# Substitutions in a minibinder against a Caudoviricetes dihydrofolate reductase

The target was dihydrofolate reductase from unclassified Caudoviricetes.

Target sequence: MTIKLILCTDLYGGIGKNNSLPWGNAYPEDLQYFKEQTLNSNVIMGRKTFESLPFKYGLPNRSNIVITSQWRELGSAEYMNNGVFHVGESYVTRKMKVLGKSVPFEDNTWIIGGKSVYENLLPYVDEIHHSFIVDKTYDCDTFINCDLWEDDGNWYFADYKELSDKVKVQIYKRKKND

Starting binder sequence: QSFEKLFDAARKILKSLRKNSDDDTAQGIRDRKALRRLERIIYYTLFRFIFRRRNRDDDDDDDFR

The two are predicted to dock like this:
């Protein structure tokens, strides 16, 4: 099992404006890539990200795990209905710590945002898919520090994909320690 | 072509840097980080372009000898 992180930024590392994507639906090639990578997987997100989705019960054909302080009020009912699982952050981090070798998150698990979820779970991530929007910069109020994998000796550049002339994907993987 | 958008982005960042001649400004710091990221993207795009051509035309590739 591999814990992966997927995000899209402009060249400045911007990910959001007013709790929304600053570029809206301008890059359907990135949305398609996101779908292809995360389909039939577990997806972990914060409450604000979950509430921003155009889907009432999370992303279709994925197991949705939503980190929220209100998990006790919400969790069991929505999981029973549509596979949406509301959890506290410590539940997720405990599972990740205990199961660095074997996993109740079966196949791939994707961290899909927002900022606090990315930052708090980055220590557990094995692989990062970073889409860059290169044709325009956006007025963002929310940024991620990409230096944490770009300039960190525990990470190596593993692959590169061009989705279009506007969107480029960099894939980083965590170096193994023997 | 793939590089045209990358060079357009570089020109925009360099224009912002010239406008903010003081390197200590918050915008100047952000611009330098963005330019470094763009440099890496150009570097990887160039390598991907080279590797893609090499993989497609490898029937005659004896460069390793």
């Amino acid at each position: 099992m591999t814990i992966k992180l997927i995000l899209c930024t402009d060249l400045y590392g911007g990910i959001g404006k007013n709790n929304s994507l600053p570029w809206g639906n301008a890059y359907p090639e990135d949305l398609q890539y996101f779908k292809e990578q995360t389909l039939n997987s577990n997806v972990i997100m914060g409450r604000k990200t979950f509430e921003s989705l155009p889907f009432k019960y999370g992303l279709p054909n994925r197991s949705n795990i939503v980190i929220t302080s209100q998990w006790r009020e919400l969790g069991s009912a929505e999981y029973m209905n549509n596979g949406v699982f509301h959890v506290g952050e410590s539940y997720v981090t405990r599972k990740m710590k205990v199961l660095g070798k074997s996993v109740p998150f079966e196949d791939n698990t994707w961290i899909i945002g927002g900022k606090s979820v990315y930052e708090n779970l980055l220590p557990y991530v094995d692989e990062i898919h970073h889409s860059f929007i290169v044709d325009k910069t956006y007025d963002c109020d929310t940024f991620i520090n990409c230096d944490l994998w770009e300039d960190d000796g525990n990470w190596y550049f593993a692959d590169y994909k061009e989705l279009s002339d506007k969107v480029k994907v960099q894939i980083y993987k965590r170096k193994k320690n023997d | 072509q793939s590089f045209e958008k990358l060079f357009d982005a570089a020109r925009k960042i360099l224009k912002s840097l010239r406008k903010n001649s003081d390197d200590d400004t918050a915008q100047g710091i952000r611009d330098r980080k963005a330019l470094r990221r763009l440099e890496r993207i150009i570097y990887y795009t160039l390598f991907r372009f080279i590797f893609r051509r090499r993989n497609r035309d490898d029937d005659d590739d004896d460069d390793f000898r």

All structures and outcomes described here were computational predictions, and none was measured in an assay.

(1) Changing binder isoleucine 13 to arginine and threonine 45 to phenylalanine reduced predicted binding relative to the start. Ile13, on helix 1, had grazed target Leu11 and Tyr12, while Thr45, on helix 2, had packed against and hydrogen-bonded to target Tyr160. Phenylalanine would remove that bond and add bulk, but the mutant could not be placed reliably, leaving the cause uncertain.

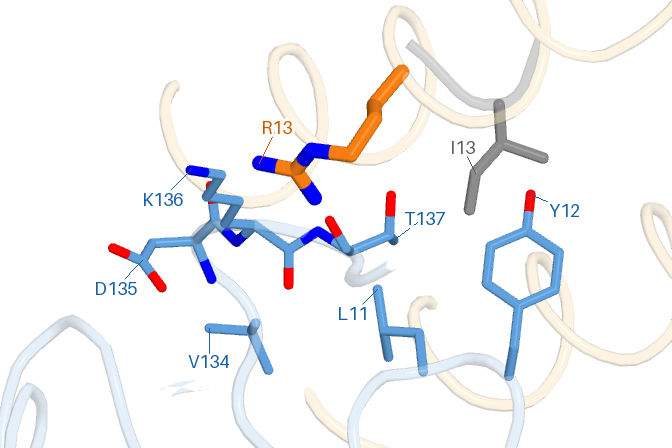
Isoleucine 13 to arginine, overlaid on the earlier pose near target Leu11 and Tyr12, with the old side chain gray, the new orange and target residues blue. Here and below, any dashes link polar atoms that lie close in one sampled model; a bond that most other predictions lack is treated as absent in the text.

(2) Substituting lysine 5 to asparagine, alanine 9 to valine and arginine 30 to phenylalanine left predicted binding essentially unchanged. On helix 1, position 5 loosened its contact with target Asp165 while Val9 gained packing against target Asp135, possibly an even trade. Phe30 lay against target Tyr12, as arginine had. The start remained the running best.

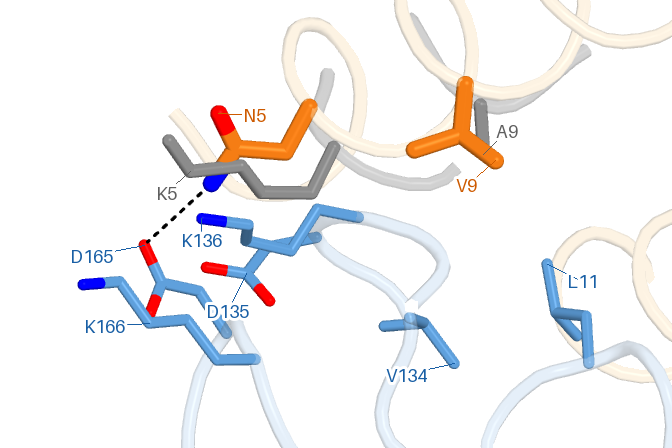
Lysine 5 to asparagine and alanine 9 to valine, near target Val134, Asp135 and Asp165.

(3) The mutant with lysine 12 to leucine and lysine 33 to tyrosine was predicted to bind more weakly. These lysines, one on each helix, had only brushed target Asp135 and Asp147, respectively, and no dependable complex emerged. Such light contacts explained little, although losing two positive charges may have lessened attraction to the acidic surface.

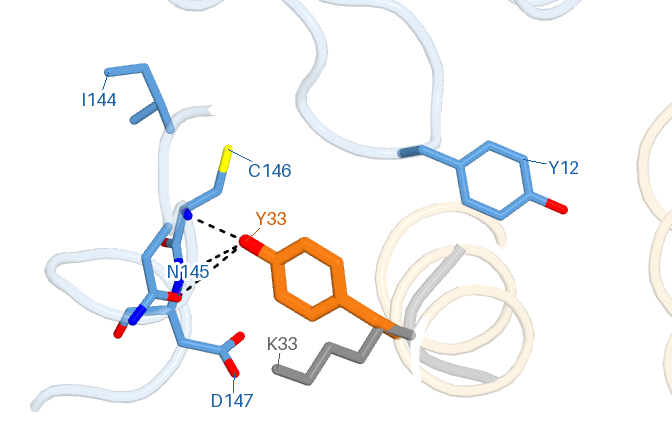
Lysine 33 to tyrosine, near target Tyr12 and Asp147.

(4) Predicted binding fell sharply with leucine 6 to alanine, aspartate 31 to isoleucine and leucine 38 to arginine. Binder Leu6 had rested on target Val134, Asp31 had hydrogen-bonded to target Tyr12, and Leu38 had met target Leu11. The new arrangement was uncertain, but lost packing, a lost bond and a charge beside a hydrophobic residue were all plausible costs.

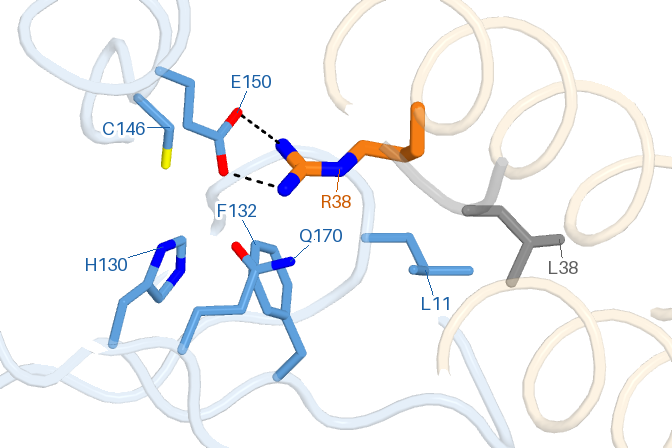
Leucine 38 to arginine, near target Leu11 and Phe132.

(5) Arginine 36 to alanine, leucine 38 to histidine and isoleucine 41 to methionine, all on helix 2, greatly reduced predicted binding. Arg36 had formed a salt bridge with target Asp151, Leu38 had contacted target Leu11, and Ile41 had lain against target Phe132 and Lys168. Alanine cannot keep the bridge, and histidine may have suited the nonpolar contact poorly, though no reliable structure was available to check.

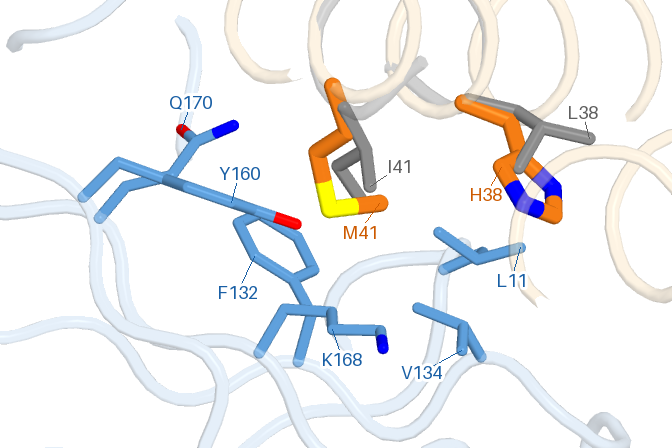
Isoleucine 41 to methionine and leucine 38 to histidine, near target Leu11, Phe132 and Lys168.

(6) With leucine 38 to valine and threonine 45 to serine, the binder was predicted to bind more tightly, and this mutant became the running best. Val38 still packed against target Leu11, and Ser45 against target Tyr160, though without threonine's hydrogen bond. Binder Tyr44 lost its packing with that tyrosine. On helix 1, Ser2 gained a backbone hydrogen bond to target Lys168, and Lys5 settled against target Asp135. The smaller side chains may have let both helices seat differently.

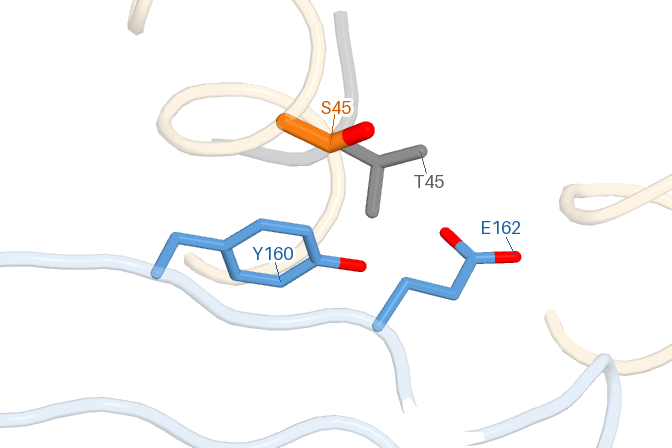
Threonine 45 to serine, near target Tyr160 and Glu162.

(7) Predicted binding was about the same after arginine 40 to phenylalanine, arginine 48 to leucine and arginine 54 to alanine, which were not retained. Position 40 exchanged salt bridges with target Glu150 and Asp151 for packing against target Phe157 and Gln170. Leu48 stayed against target Tyr160 but lost a hydrogen bond to its backbone and a salt bridge with target Asp159. Loop position 54 had no stable contact either way. New packing may have offset the lost polar interactions.

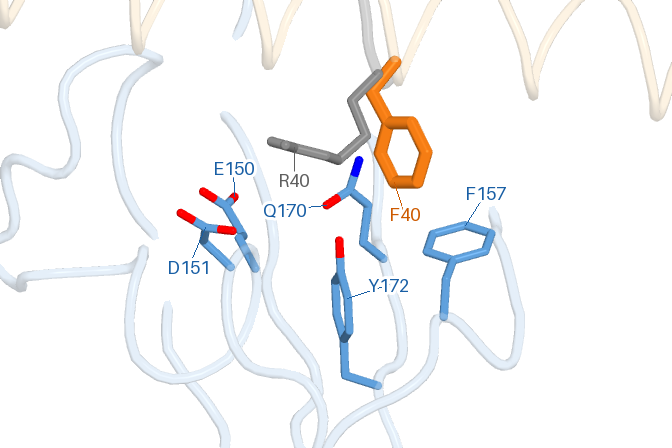
Arginine 40 to phenylalanine, near target Glu150, Asp151, Phe157 and Gln170.

(8) A mutant combining lysine 33 to arginine, arginine 40 to tyrosine and tyrosine 44 to proline was predicted to bind far more weakly. Lys33 had paired with target Asp147, Arg40 with target Glu150 and Asp151, and Tyr44 had leaned on target Phe157 and Gln170. Its placement was unresolved. Proline may have distorted helix 2, although its effect was not isolated.

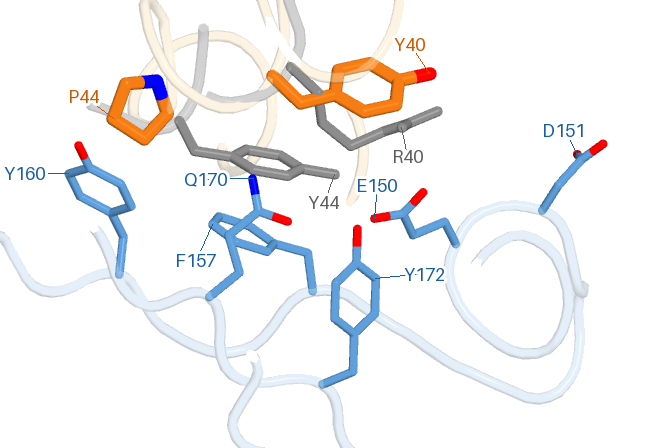
Arginine 40 to tyrosine and tyrosine 44 to proline, near target Glu150, Phe157 and Gln170.

(9) Alanine 34 to glutamine, arginine 37 to methionine and arginine 48 to phenylalanine caused a large drop in predicted binding. Ala34 had fitted against target Leu11 and Tyr12. Arg37 had hydrogen-bonded to the target's Leu11 backbone, packed against its Phe132 and paired with its Glu150, while Arg48 had bridged to target Asp159. No trustworthy complex resulted. Glutamine may have been too large, and neither arginine's replacement could supply those polar contacts.

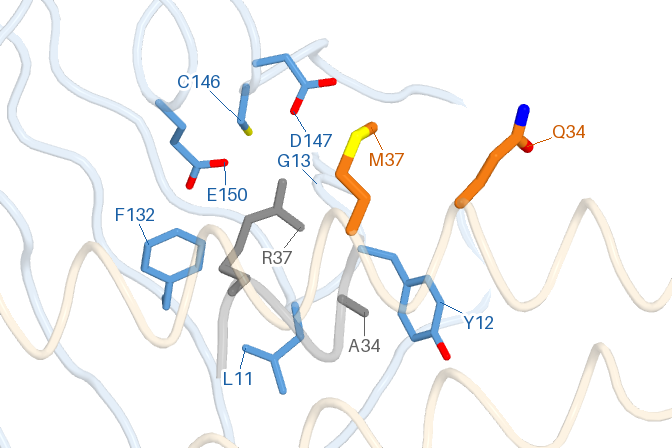
Arginine 37 to methionine and alanine 34 to glutamine, overlaid on the earlier pose near target Leu11, Tyr12 and Glu150.

(10) Changing arginine 37 to glutamate and valine 38 to alanine severely reduced predicted binding. The new contacts could not be established, but glutamate would bring a negative charge to where arginine had paired with target Glu150, probably causing repulsion. Alanine would also offer target Leu11 less surface than valine had.

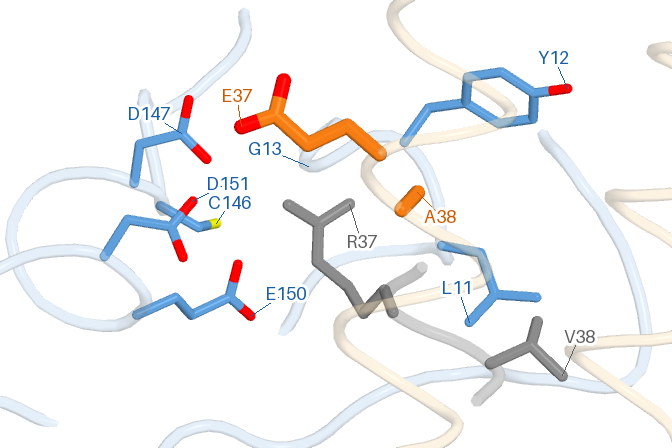
Arginine 37 to glutamate and valine 38 to alanine, overlaid on the earlier pose near target Leu11, Asp147 and Glu150.

(11) Valine 38 to threonine, isoleucine 41 to leucine and tyrosine 44 to glutamine improved predicted binding, and all were carried forward. Leu41 kept the contact with target Phe132 and reached target Tyr160 and Gln170 in place of Lys168. Gln44 retained packing with target Phe157 and Gln170, added target Tyr160, and hydrogen-bonded to Gln170. Binder Ser2 and Ser45 both gained hydrogen bonds to target Glu162. These gains apparently outweighed looser contact with target Leu11, which Thr38 only skimmed and Ala34 no longer packed against.

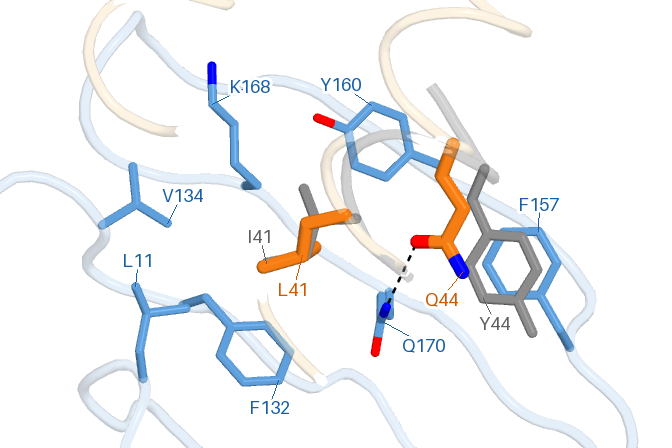
Isoleucine 41 to leucine and tyrosine 44 to glutamine, near target Phe132, Phe157, Tyr160 and Gln170.

(12) With leucine 6 to valine, aspartate 31 to valine and glutamine 44 to threonine, predicted binding was greatly reduced. Leu6 had contacted target Val134 and Lys168, while Asp31 and Gln44 had hydrogen-bonded to target Tyr12 and Gln170, respectively. The mutant had no well-defined position on the target. Val31 could not keep its bond, and the shorter Val6 and Thr44 may have fallen short of their partners.

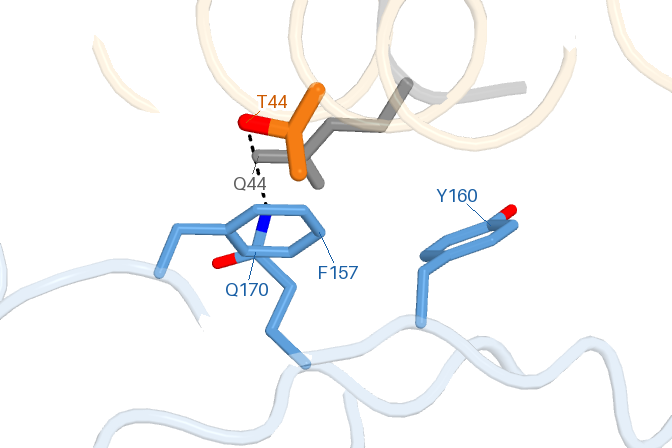
Glutamine 44 to threonine, near target Phe157, Tyr160 and Gln170.

(13) The mutant carrying arginine 30 to glutamate, arginine 40 to glutamine and leucine 41 to methionine was predicted to bind much more weakly. Arg30 had rested on target Tyr12, Arg40 had paired with target Glu150 and Asp151, and Leu41 had nestled among target Phe132, Tyr160 and Gln170. Although the new geometry was uncertain, a less positive helix 2 or a poorer fit by flexible methionine could have contributed.

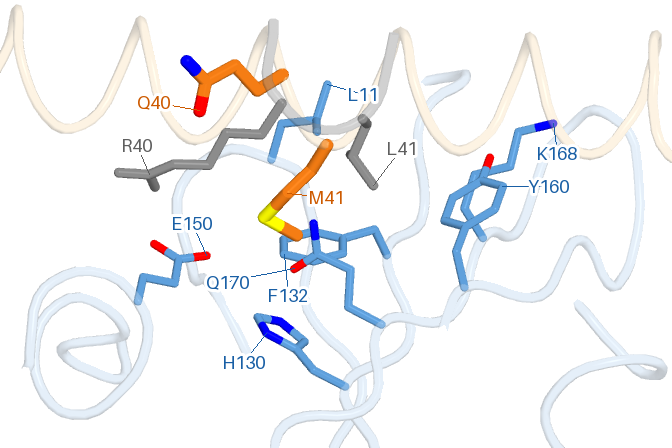
Arginine 40 to glutamine and leucine 41 to methionine, overlaid on the earlier pose near target Phe132, Glu150 and Tyr160.

(14) Glutamine 1 to serine, lysine 5 to valine and threonine 38 to valine gave tighter predicted binding and a new running best. Val5 added hydrophobic packing with target Val134 to the existing contacts with target Asp135 and Asp165. The terminal Ser1 lightly touched Asp165, to which binder Ser2 gained side-chain and backbone hydrogen bonds. Val38 and Ala34 again packed against target Leu11. Either helix could have supplied the improvement.

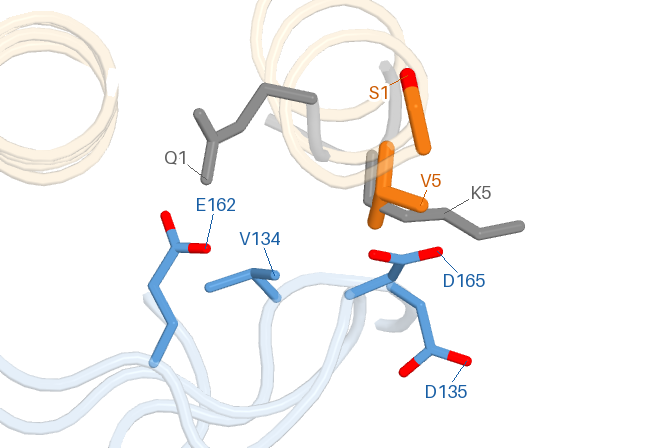
Lysine 5 to valine and glutamine 1 to serine, near target Val134, Asp135 and Asp165.

(15) Serine 2 to aspartate with isoleucine 13 to leucine reduced predicted binding. Ser2 had hydrogen-bonded to target Glu162, Asp165 and Lys168. Aspartate formed a salt bridge with Lys168 but gave up that network and brought its negative charge close to Glu162. Leu13 gained packing with target Tyr12, while binder Arg37 lost packing with target Leu11.

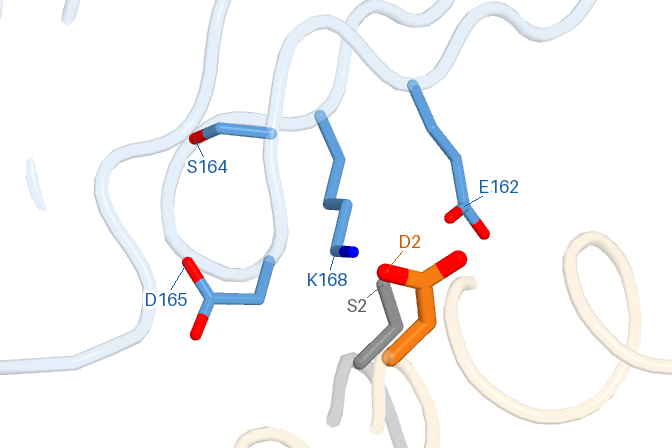
Serine 2 to aspartate, near target Glu162, Asp165 and Lys168.

(16) Serine 2 to aspartate with arginine 18 to aspartate also weakened predicted binding. Asp2 paired with target Lys168 and hydrogen-bonded to the backbone of target Asp165, but again sat near target Glu162. Position 18, on helix 1, had no lasting target contact before or after. The shared result suggested that aspartate suited position 2 poorly, though it was never tested alone.

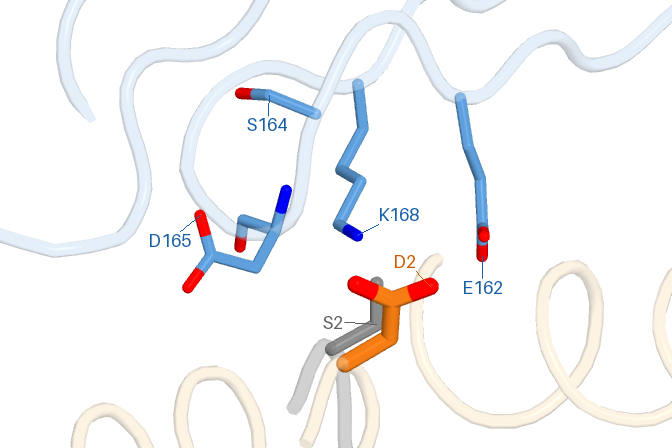
Serine 2 to aspartate, beside target Glu162, Ser164, Asp165 and Lys168.

Mutant 14 was the best design overall, with a confidently modelled interface and far tighter predicted binding than the start. It carried glutamine 1 to serine, lysine 5 to valine, leucine 38 to valine, isoleucine 41 to leucine, tyrosine 44 to glutamine and threonine 45 to serine.

Final binder sequence: SSFEVLFDAARKILKSLRKNSDDDTAQGIRDRKALRRVERLIYQSLFRFIFRRRNRDDDDDDDFR

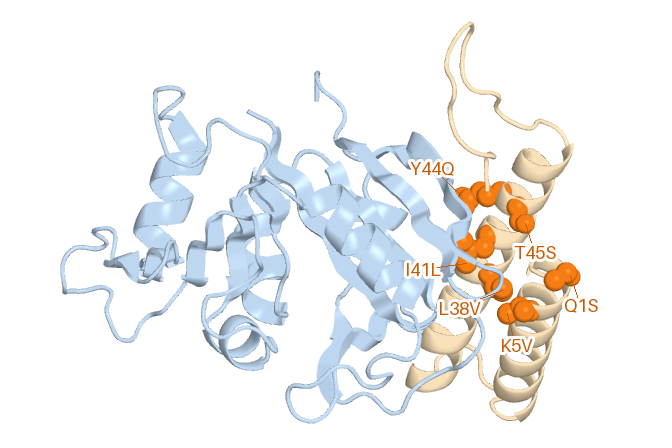
The final complex, with the target pale blue, the binder pale orange and side chains differing from the start as orange spheres.

Because substitutions always came in groups, preferences at single positions remained inferences. On helix 1, the predictions favored a small, neutral hydrogen-bonding residue at position 2, facing target Glu162, Asp165 and Lys168, and aliphatic residues at 5 and 6 against target Val134. On helix 2, they favored Asp31 bonded to target Tyr12, compact Ala34 and Val38 against target Leu11, and positive side chains, particularly Arg37, toward the target's acidic Asp147, Glu150 and Asp151. Further along, they favored Leu41 against target Phe132, with Gln44 and Ser45 packing around target Tyr160 and hydrogen-bonding to target Gln170 and Glu162. Positions 30, 40 and 48 accepted hydrophobic replacements in some combinations. The predictions argued against negative charge at 2 or 37, arginine or histidine at 38, a shortened side chain at 6, methionine at 41, proline or threonine at 44, and bulk at 34 or 45.